The target was NADPH-dependent 7-cyano-7-deazaguanine reductase from Chlorobium luteolum. Its binding site lay across a group of strands, bordered by loops and a helix.

Target sequence: MKQEILEVFDNTYPDRDYTIEIVNPEFTSVCPKTGLPDFGTITVSYIPDKTCIELKSLKYYFLEFRNAGIFYENVTNRILDDLVAVSSPRSMTVRTEWKARGGITETVTVSHNASA

Starting minibinder, 80 residues: NNYVEELGNAEEMLRRILRFFGTTFKTIEDLFEAIKMEFFSDEEVLDYLIEMMRHVAPEASPKEIEAAARIILEKYREFQ

Modelled complex:
Amino acid sequence: MKQEILEVFDNTYPDRDYTIEIVNPEFTSVCPKTGLPDFGTITVSYIPDKTCIELKSLKYYFLEFRNAGIFYENVTNRILDDLVAVSSPRSMTVRTEWKARGGITETVTVSHNASA
Amino acid sequence: NNYVEELGNAEEMLRRILRFFGTTFKTIEDLFEAIKMEFFSDEEVLDYLIEMMRHVAPEASPKEIEAAARIILEKYREFQ
Repeated sequence: MKQEILEVFDNTYPDRDYTIEIVNPEFTSVCPKTGLPDFGTITVSYIPDKTCIELKSLKYYFLEFRNAGIFYENVTNRILDDLVAVSSPRSMTVRTEWKARGGITETVTVSHNASA
Repeated sequence: NNYVEELGNAEEMLRRILRFFGTTFKTIEDLFEAIKMEFFSDEEVLDYLIEMMRHVAPEASPKEIEAAARIILEKYREFQ
């Protein structure tokens, strides 16, 4: 399970809201219809609560998708769910941007807000 | 010989592509068949090959990547 790769560390400034933006311009997965690699940019933007996402583990987490046959919409939602599960952020948005395949580009955005 | 060096580089990049995406493509012919279904021009195929090579060989210069991609494009054209 790819989620197990993820590590977190303590947020030492829990008394204020601040936004962390992480950009991976080198994400790759596989088109389930053709078997060809898909190339994308992933942006994760979140307000931490108790923990922050550790970047080295996040890099390896993303690399686990390189051979995963998964639609753009599904990988975007999966990434949000996994990151929320390990870090319990106050809010998080995951946005993925995918390069043209047959003249079409796609951007997918999903968000999570913790309940008050 | 510049061609011999470029051919060796192209073969290494192809090995890296197949290794990196090895659960989807076991052979060069599998890769070429998938490319044939998605792309209609040699320029589109070349651009896609270059992008794959950038991912698997980040240490390679743009000139090395382009030269390797053109060699693989030639193999692709012969596959047709």

On the target, L36, P37 and F39 formed a hydrophobic patch, with the basic residues R66, K99 and R101 around it. All structures and binding effects described here were computed, and none was measured. At each step, a script made changes to the current lead, the best design up to that point.

## Step 1: Y48W

Binder Y48, in helix 4, lay against target L36, P37 and F39 and hydrogen-bonded to the P37 backbone. With tryptophan there, the design was predicted to bind worse and was set aside. No reliable bound structure emerged, so contacts could not explain the loss.

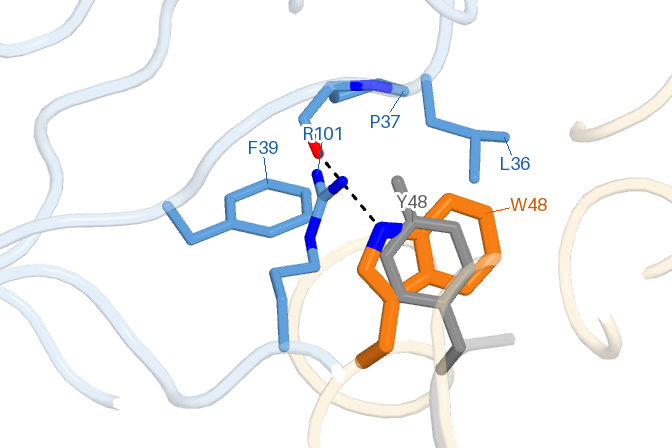
Y48W beside target L36, P37, F39 and R101, with the old side chain gray, the new one orange and target residues blue. Throughout, dashed lines are the polar contacts of just the one model drawn; the text goes by what most predictions agree on, which may be fewer bonds.

## Step 2: F25L

Leucine replaced binder F25, a loop residue resting on target G35, L36 and P37. Predicted binding was about the same, and the current lead stood. Leucine reached only P37, which suggested that the ring's wider coverage was dispensable or offset by adjustments elsewhere.

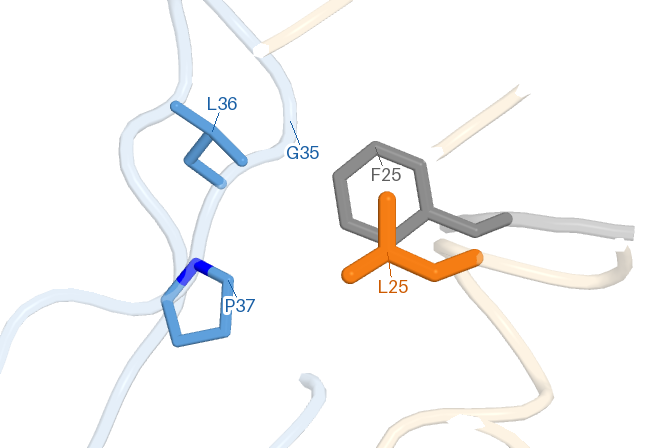
F25L with target G35, L36 and P37.

## Step 3: N1G

The binder's first residue, which had no lasting contact with the target, became glycine. The variant was predicted to bind about as well and was not kept. Glycine likewise made no stable contact, the probable reason it mattered little.

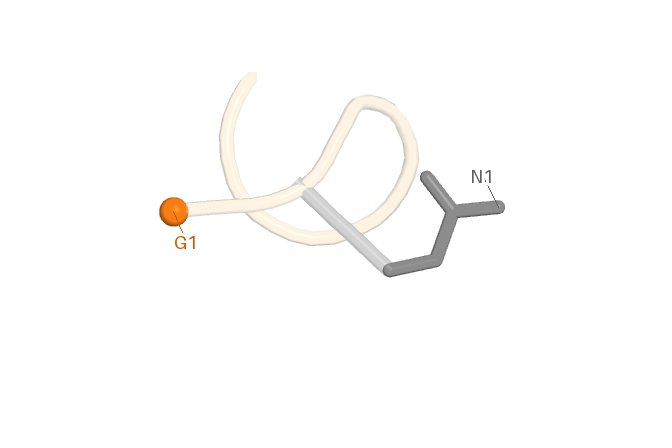
N1G, with the old binder overlaid on the new pose and no target residue near enough to show.

## Step 4: F20E

In binder helix 2, F20 leaned on target T28 and R66. Glutamate in its place gave a design predicted to bind better, which became the current lead. E20 formed a salt bridge with R66, and binder E44 gained contact with target G102. Pairing a carboxylate with the arginine plausibly repaid the loss of the ring.

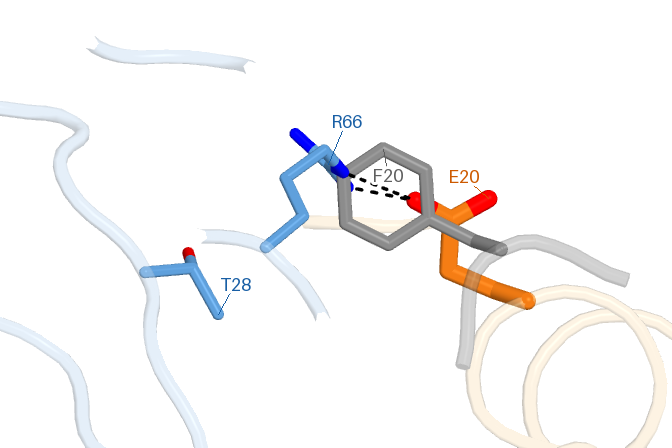
F20E with target T28 and R66.

## Step 5: Y48W

Tryptophan was tried again, now alongside E20, in place of the tyrosine that met target L36, P37 and F39. Once more the design was predicted to bind worse and was dropped. Its placement on the target was too uncertain to reveal why.

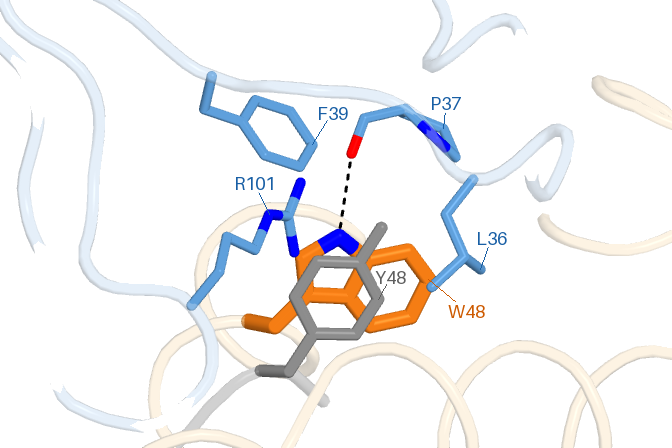
Y48W with target L36, P37, F39 and R101.

## Step 6: I35F/F39L/Y48W/A67E

Before these changes, binder I35 touched target L36, binder F39 touched target R101, Y48 sat on the hydrophobic patch, and A67 in helix 5 had no target partner. The combination was predicted to bind neither better nor worse and was not adopted.

Binder F35 still met L36, while L39 and E67 made no lasting contact. W48 kept the hydrogen bond to P37 but lay against target F39, K99, A100 and R101. The accompanying changes apparently made tryptophan tolerable, although none could be singled out.

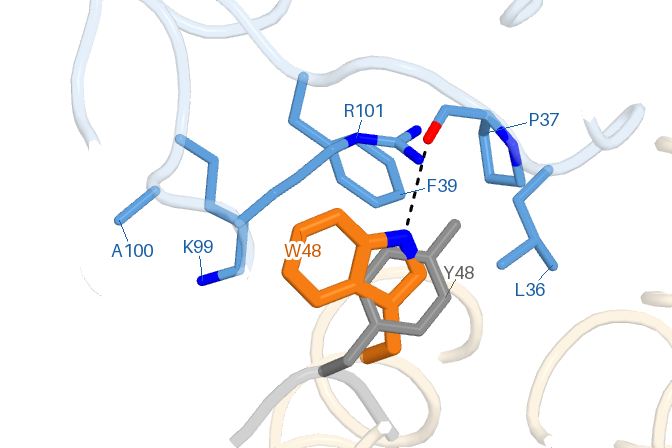
Y48W with target L36, P37, F39, K99, A100 and R101.

## Step 7: M37E/Y48W/R70E/I72Q

Binder M37, in helix 3, only grazed target T34. Y48 occupied the patch, and R70 and I72 in helix 5 were outside the interface. With all four changed, the design was predicted to bind far better and became the current lead.

W48 covered target L36, P37 and F39 and preserved the backbone hydrogen bond, while the other new residues added no firm contact. Binder T23 and E44 gained hydrogen bonds to the backbones of target G35 and G102, respectively, although binder T24 released G35 and E20 lost its salt bridge. A more negative binder may have suited the basic site, or the indole may have been better seated. The credit belonged to the set.

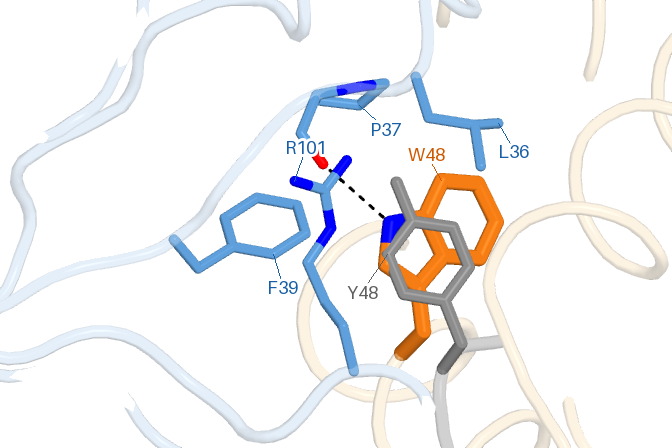
Y48W with target L36, P37, F39 and R101.

## Step 8: F21M/F25Y/E38M/E51D

All four binder positions were in the interface. F21 touched target T28, P37 and F39; F25 touched G35 and L36; E38 engaged T34, L36 and G102 and formed a salt bridge with R101; and E51 met target F39 and K99. The variant was predicted to bind far worse and was discarded. It yielded no dependable bound structure, so the cause remained open, though removing an aromatic contact and a salt bridge together was a plausible one.

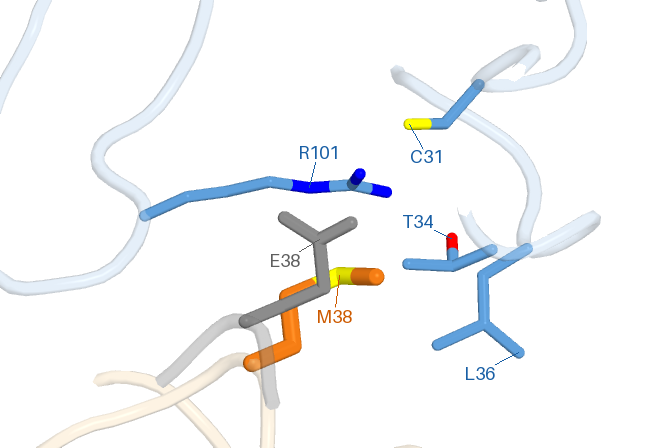
E38M with target C31, T34, L36 and R101.

## Step 9: K36E/F40M/V56I/E78K

Of these binder residues, only F40, in the loop after helix 3, steadily touched the target, at G102. The new design was predicted to bind better, and all four changes were carried forward. M40 lay against target R101, which binder F39 no longer touched, and the other three stayed out of contact. Flexible methionine may have fitted along the arginine's aliphatic stem, but this step did not isolate it.

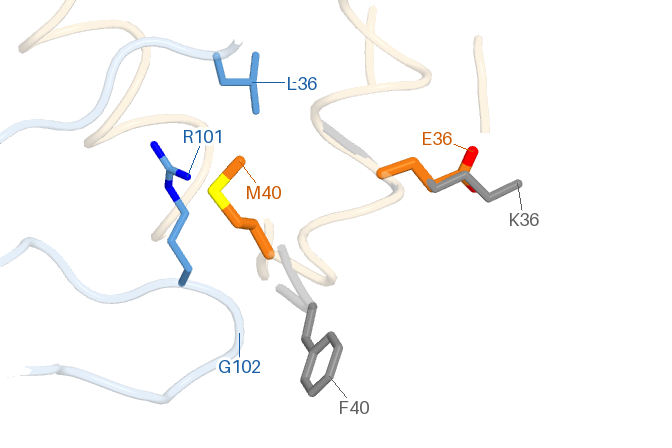
F40M and K36E with target L36, R101 and G102.

## Step 10: F39Q

Binder F39, by now only brushing target G102, became glutamine. Predicted to bind slightly better, this design became the current lead. The contacts were essentially unchanged and did not explain the gain; a polar residue may simply have suited a little-used loop position.

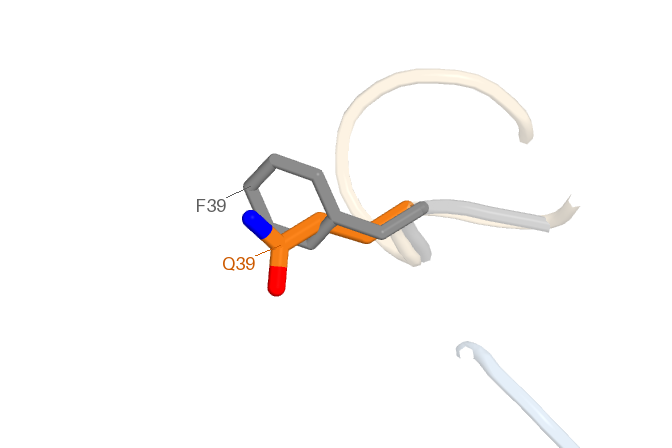
Binder F39Q, with no target residue near enough to show.

## Step 11: E38S/M52V

Binder E38 hydrogen-bonded to target T34, touched L36 and paired with R101, while M52 in helix 4 rested on target F39. Shortening both gave a design predicted to bind worse, and neither change was kept. V52 still reached target F39, but S38 barely met the former partners of glutamate. The lost hydrogen bond and salt bridge were the likelier cause, though valine could have contributed.

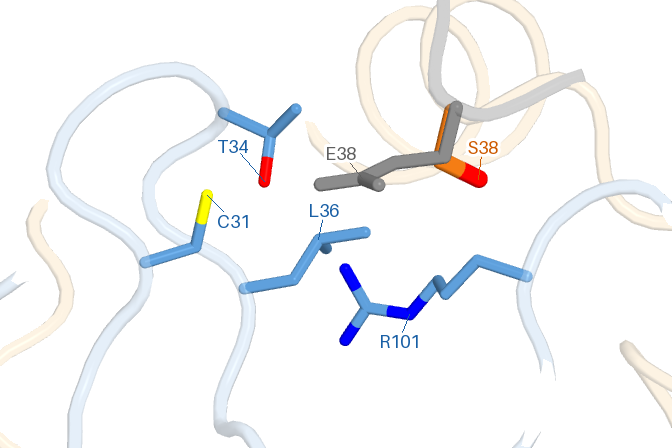
E38S with target C31, T34, L36 and R101.

## Step 12: M40Y

Tyrosine replaced binder M40, which lay against target R101. This single change was enough for the design to be predicted to bind far worse, so methionine stayed. Y40 still touched R101, but binder F21 lost target F39 and binder H55 lost target T28. The rigid ring may have shifted the binder across the strands.

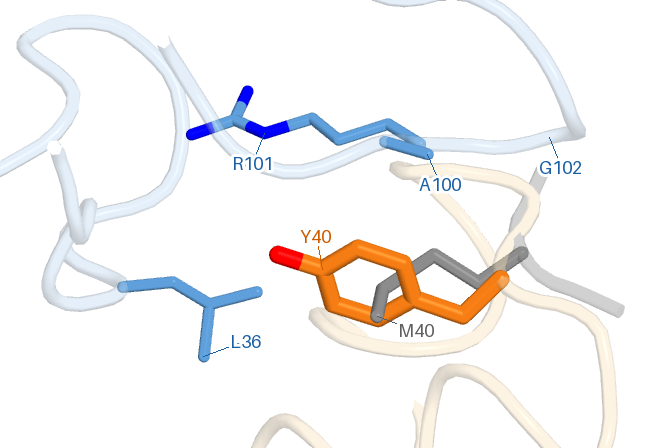
M40Y with target L36, A100, R101 and G102.

## Step 13: E20F/I35M

Binder E20 now held target R66 only through a backbone hydrogen bond, and I35 touched target L36. With phenylalanine restored and methionine introduced, the design was predicted to bind better and took over as the current lead.

F20 kept the hydrogen bond and also lay against R66, while M35 maintained contact with L36. Binder T23 reached target P37, and binder D47 formed a salt bridge with target K99. This did not necessarily contradict step 4: glutamate had since lost its salt bridge, so a ring may now have offered more. M35 could equally have been responsible.

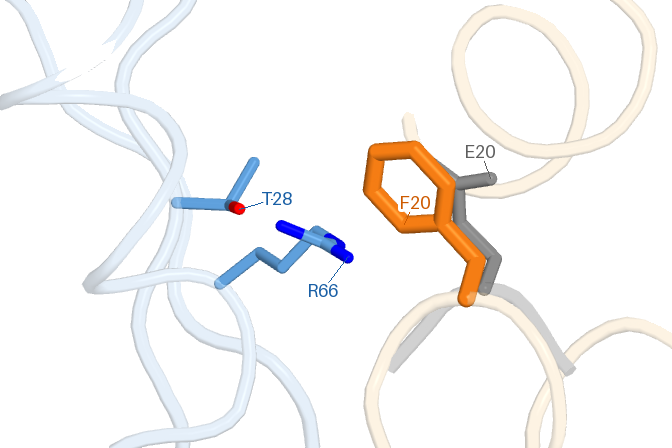
E20F with target T28 and R66.

## Step 14: H55N

Binder H55, in helix 4, touched target E26, T28 and F39. Asparagine left predicted binding essentially unchanged and was not retained. N55 only skimmed T28 and F39, suggesting that the histidine's fuller contacts contributed little.

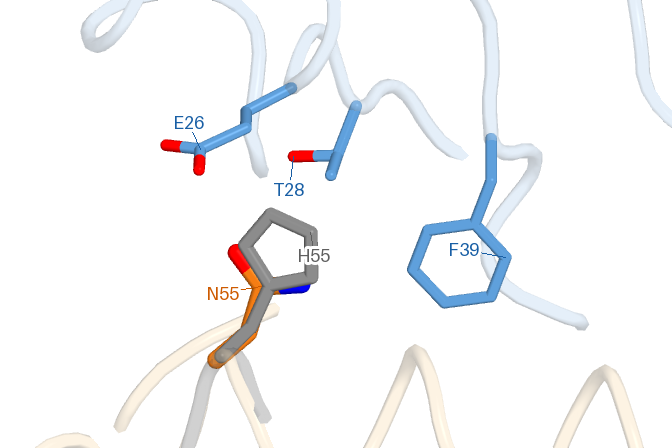
H55N with target E26, T28 and F39.

## Step 15: M40W

Binder M40, still resting on target R101, was changed to tryptophan. The variant was predicted to bind worse, leaving the current lead in place. W40 reached both L36 and R101, but binder E38 lost its hydrogen bond to target T34 and its contact with L36. Like tyrosine, the ring seemed to fit at the expense of other contacts.

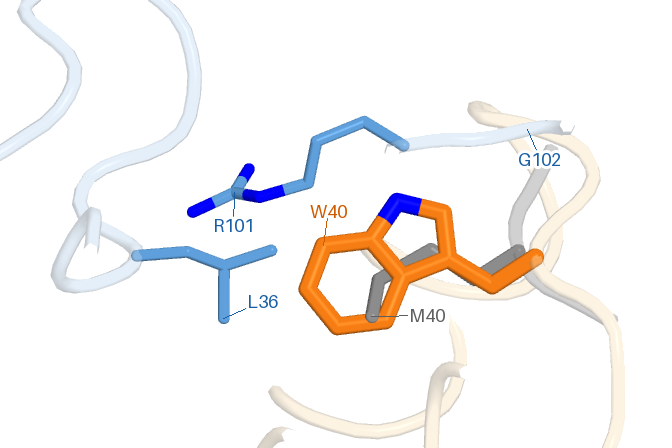
M40W with target L36, R101 and G102.

## Step 16: A10S

Serine replaced binder A10, a helix 2 residue outside the interface. The design was predicted to bind much as before and was not taken forward. Serine found no target partner either, and the loss of a salt bridge between binder E51 and target K99 had no evident cost.

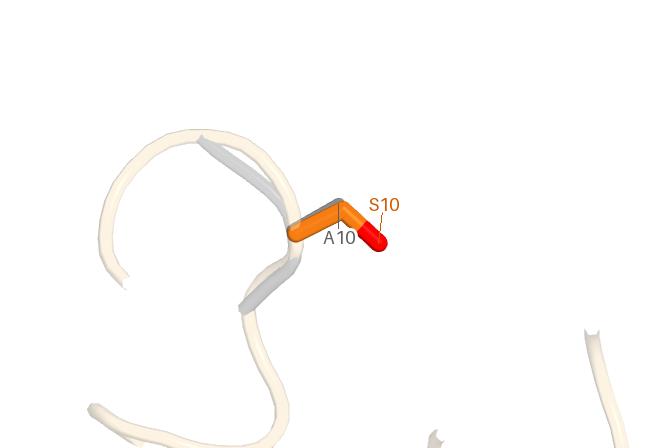
A10S, with no target residue near enough to show.

## Step 17: F20W/E38Q/W48V/E51I

Binder F20 lay on target R66, W48 covered the hydrophobic patch, and E38 and E51 formed salt bridges with target R101 and K99, respectively. Changing all four produced a design predicted to bind worse, which was rejected.

W20 added contact with target L63, and Q38 hydrogen-bonded to R101, but neither Q38 nor I51 could form a salt bridge. V48 touched only target F39 and had no side-chain donor for the P37 backbone. Reduced coverage and lost charge pairing probably outweighed the additions, in unknown proportions.

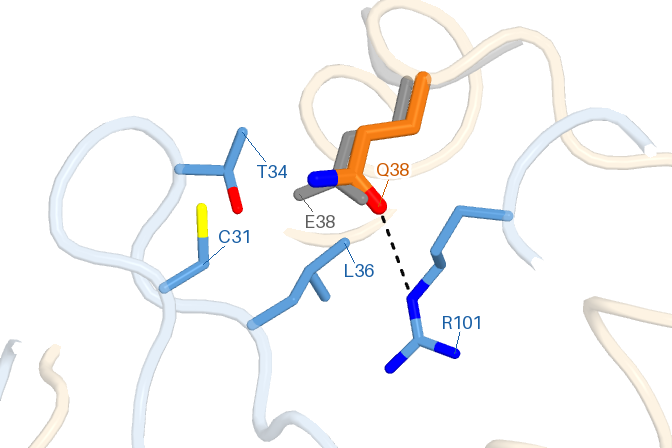
E38Q with target C31, T34, L36 and R101.

## The resulting design

The best design overall came from step 13: NNYVEELGNAEEMLRRILRFFGTTFKTIEDLFEAMEEEQMSDEEVLDWLIEMMRHIAPEASPKEIEAAAEIQLEKYRKFQ

It differed from the start by I35M/K36E/M37E/F39Q/F40M/Y48W/V56I/R70E/I72Q/E78K. It was predicted to bind far better than the starting binder, with a confidently modelled interface.

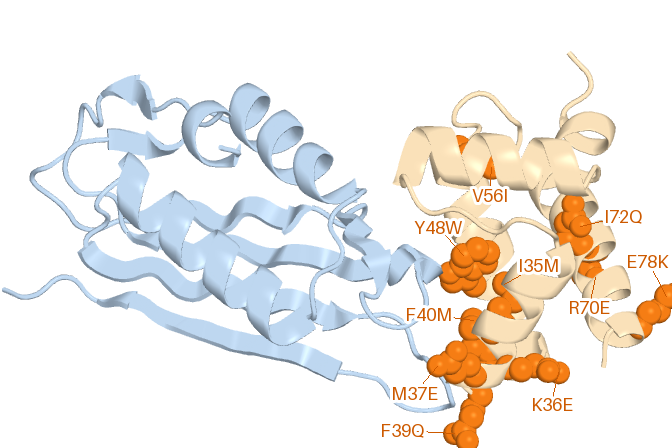
The final complex, with the target pale blue, the binder pale orange and side chains that differ from the start as orange spheres.

## What the predictions favored

The predictions favored a hydrophobic cover for target L36, P37 and F39, supplied by binder F21, F25, A34, M35, W48 and M52. Position 48 appeared best served by an aromatic residue able to donate a hydrogen bond to the P37 backbone. Tryptophan was disfavored as a lone change and was part of a gain only with M37E/R70E/I72Q.

Around that patch, the favored designs placed acidic side chains against the target's loops: E38 with T34 and R101, D47 and E51 with K99, and E44 with the backbone of G102 and G103. Flexible methionine suited binder position 40, and glutamine was slightly preferred at 39. Position 20 could meet target R66 with glutamate or phenylalanine, depending on context, while 25 and 55 tolerated smaller residues.

The predictions argued against tyrosine or tryptophan at binder position 40, and against combinations that removed the charge of E38 while trimming the hydrophobic side chains at 21, 48 or 52.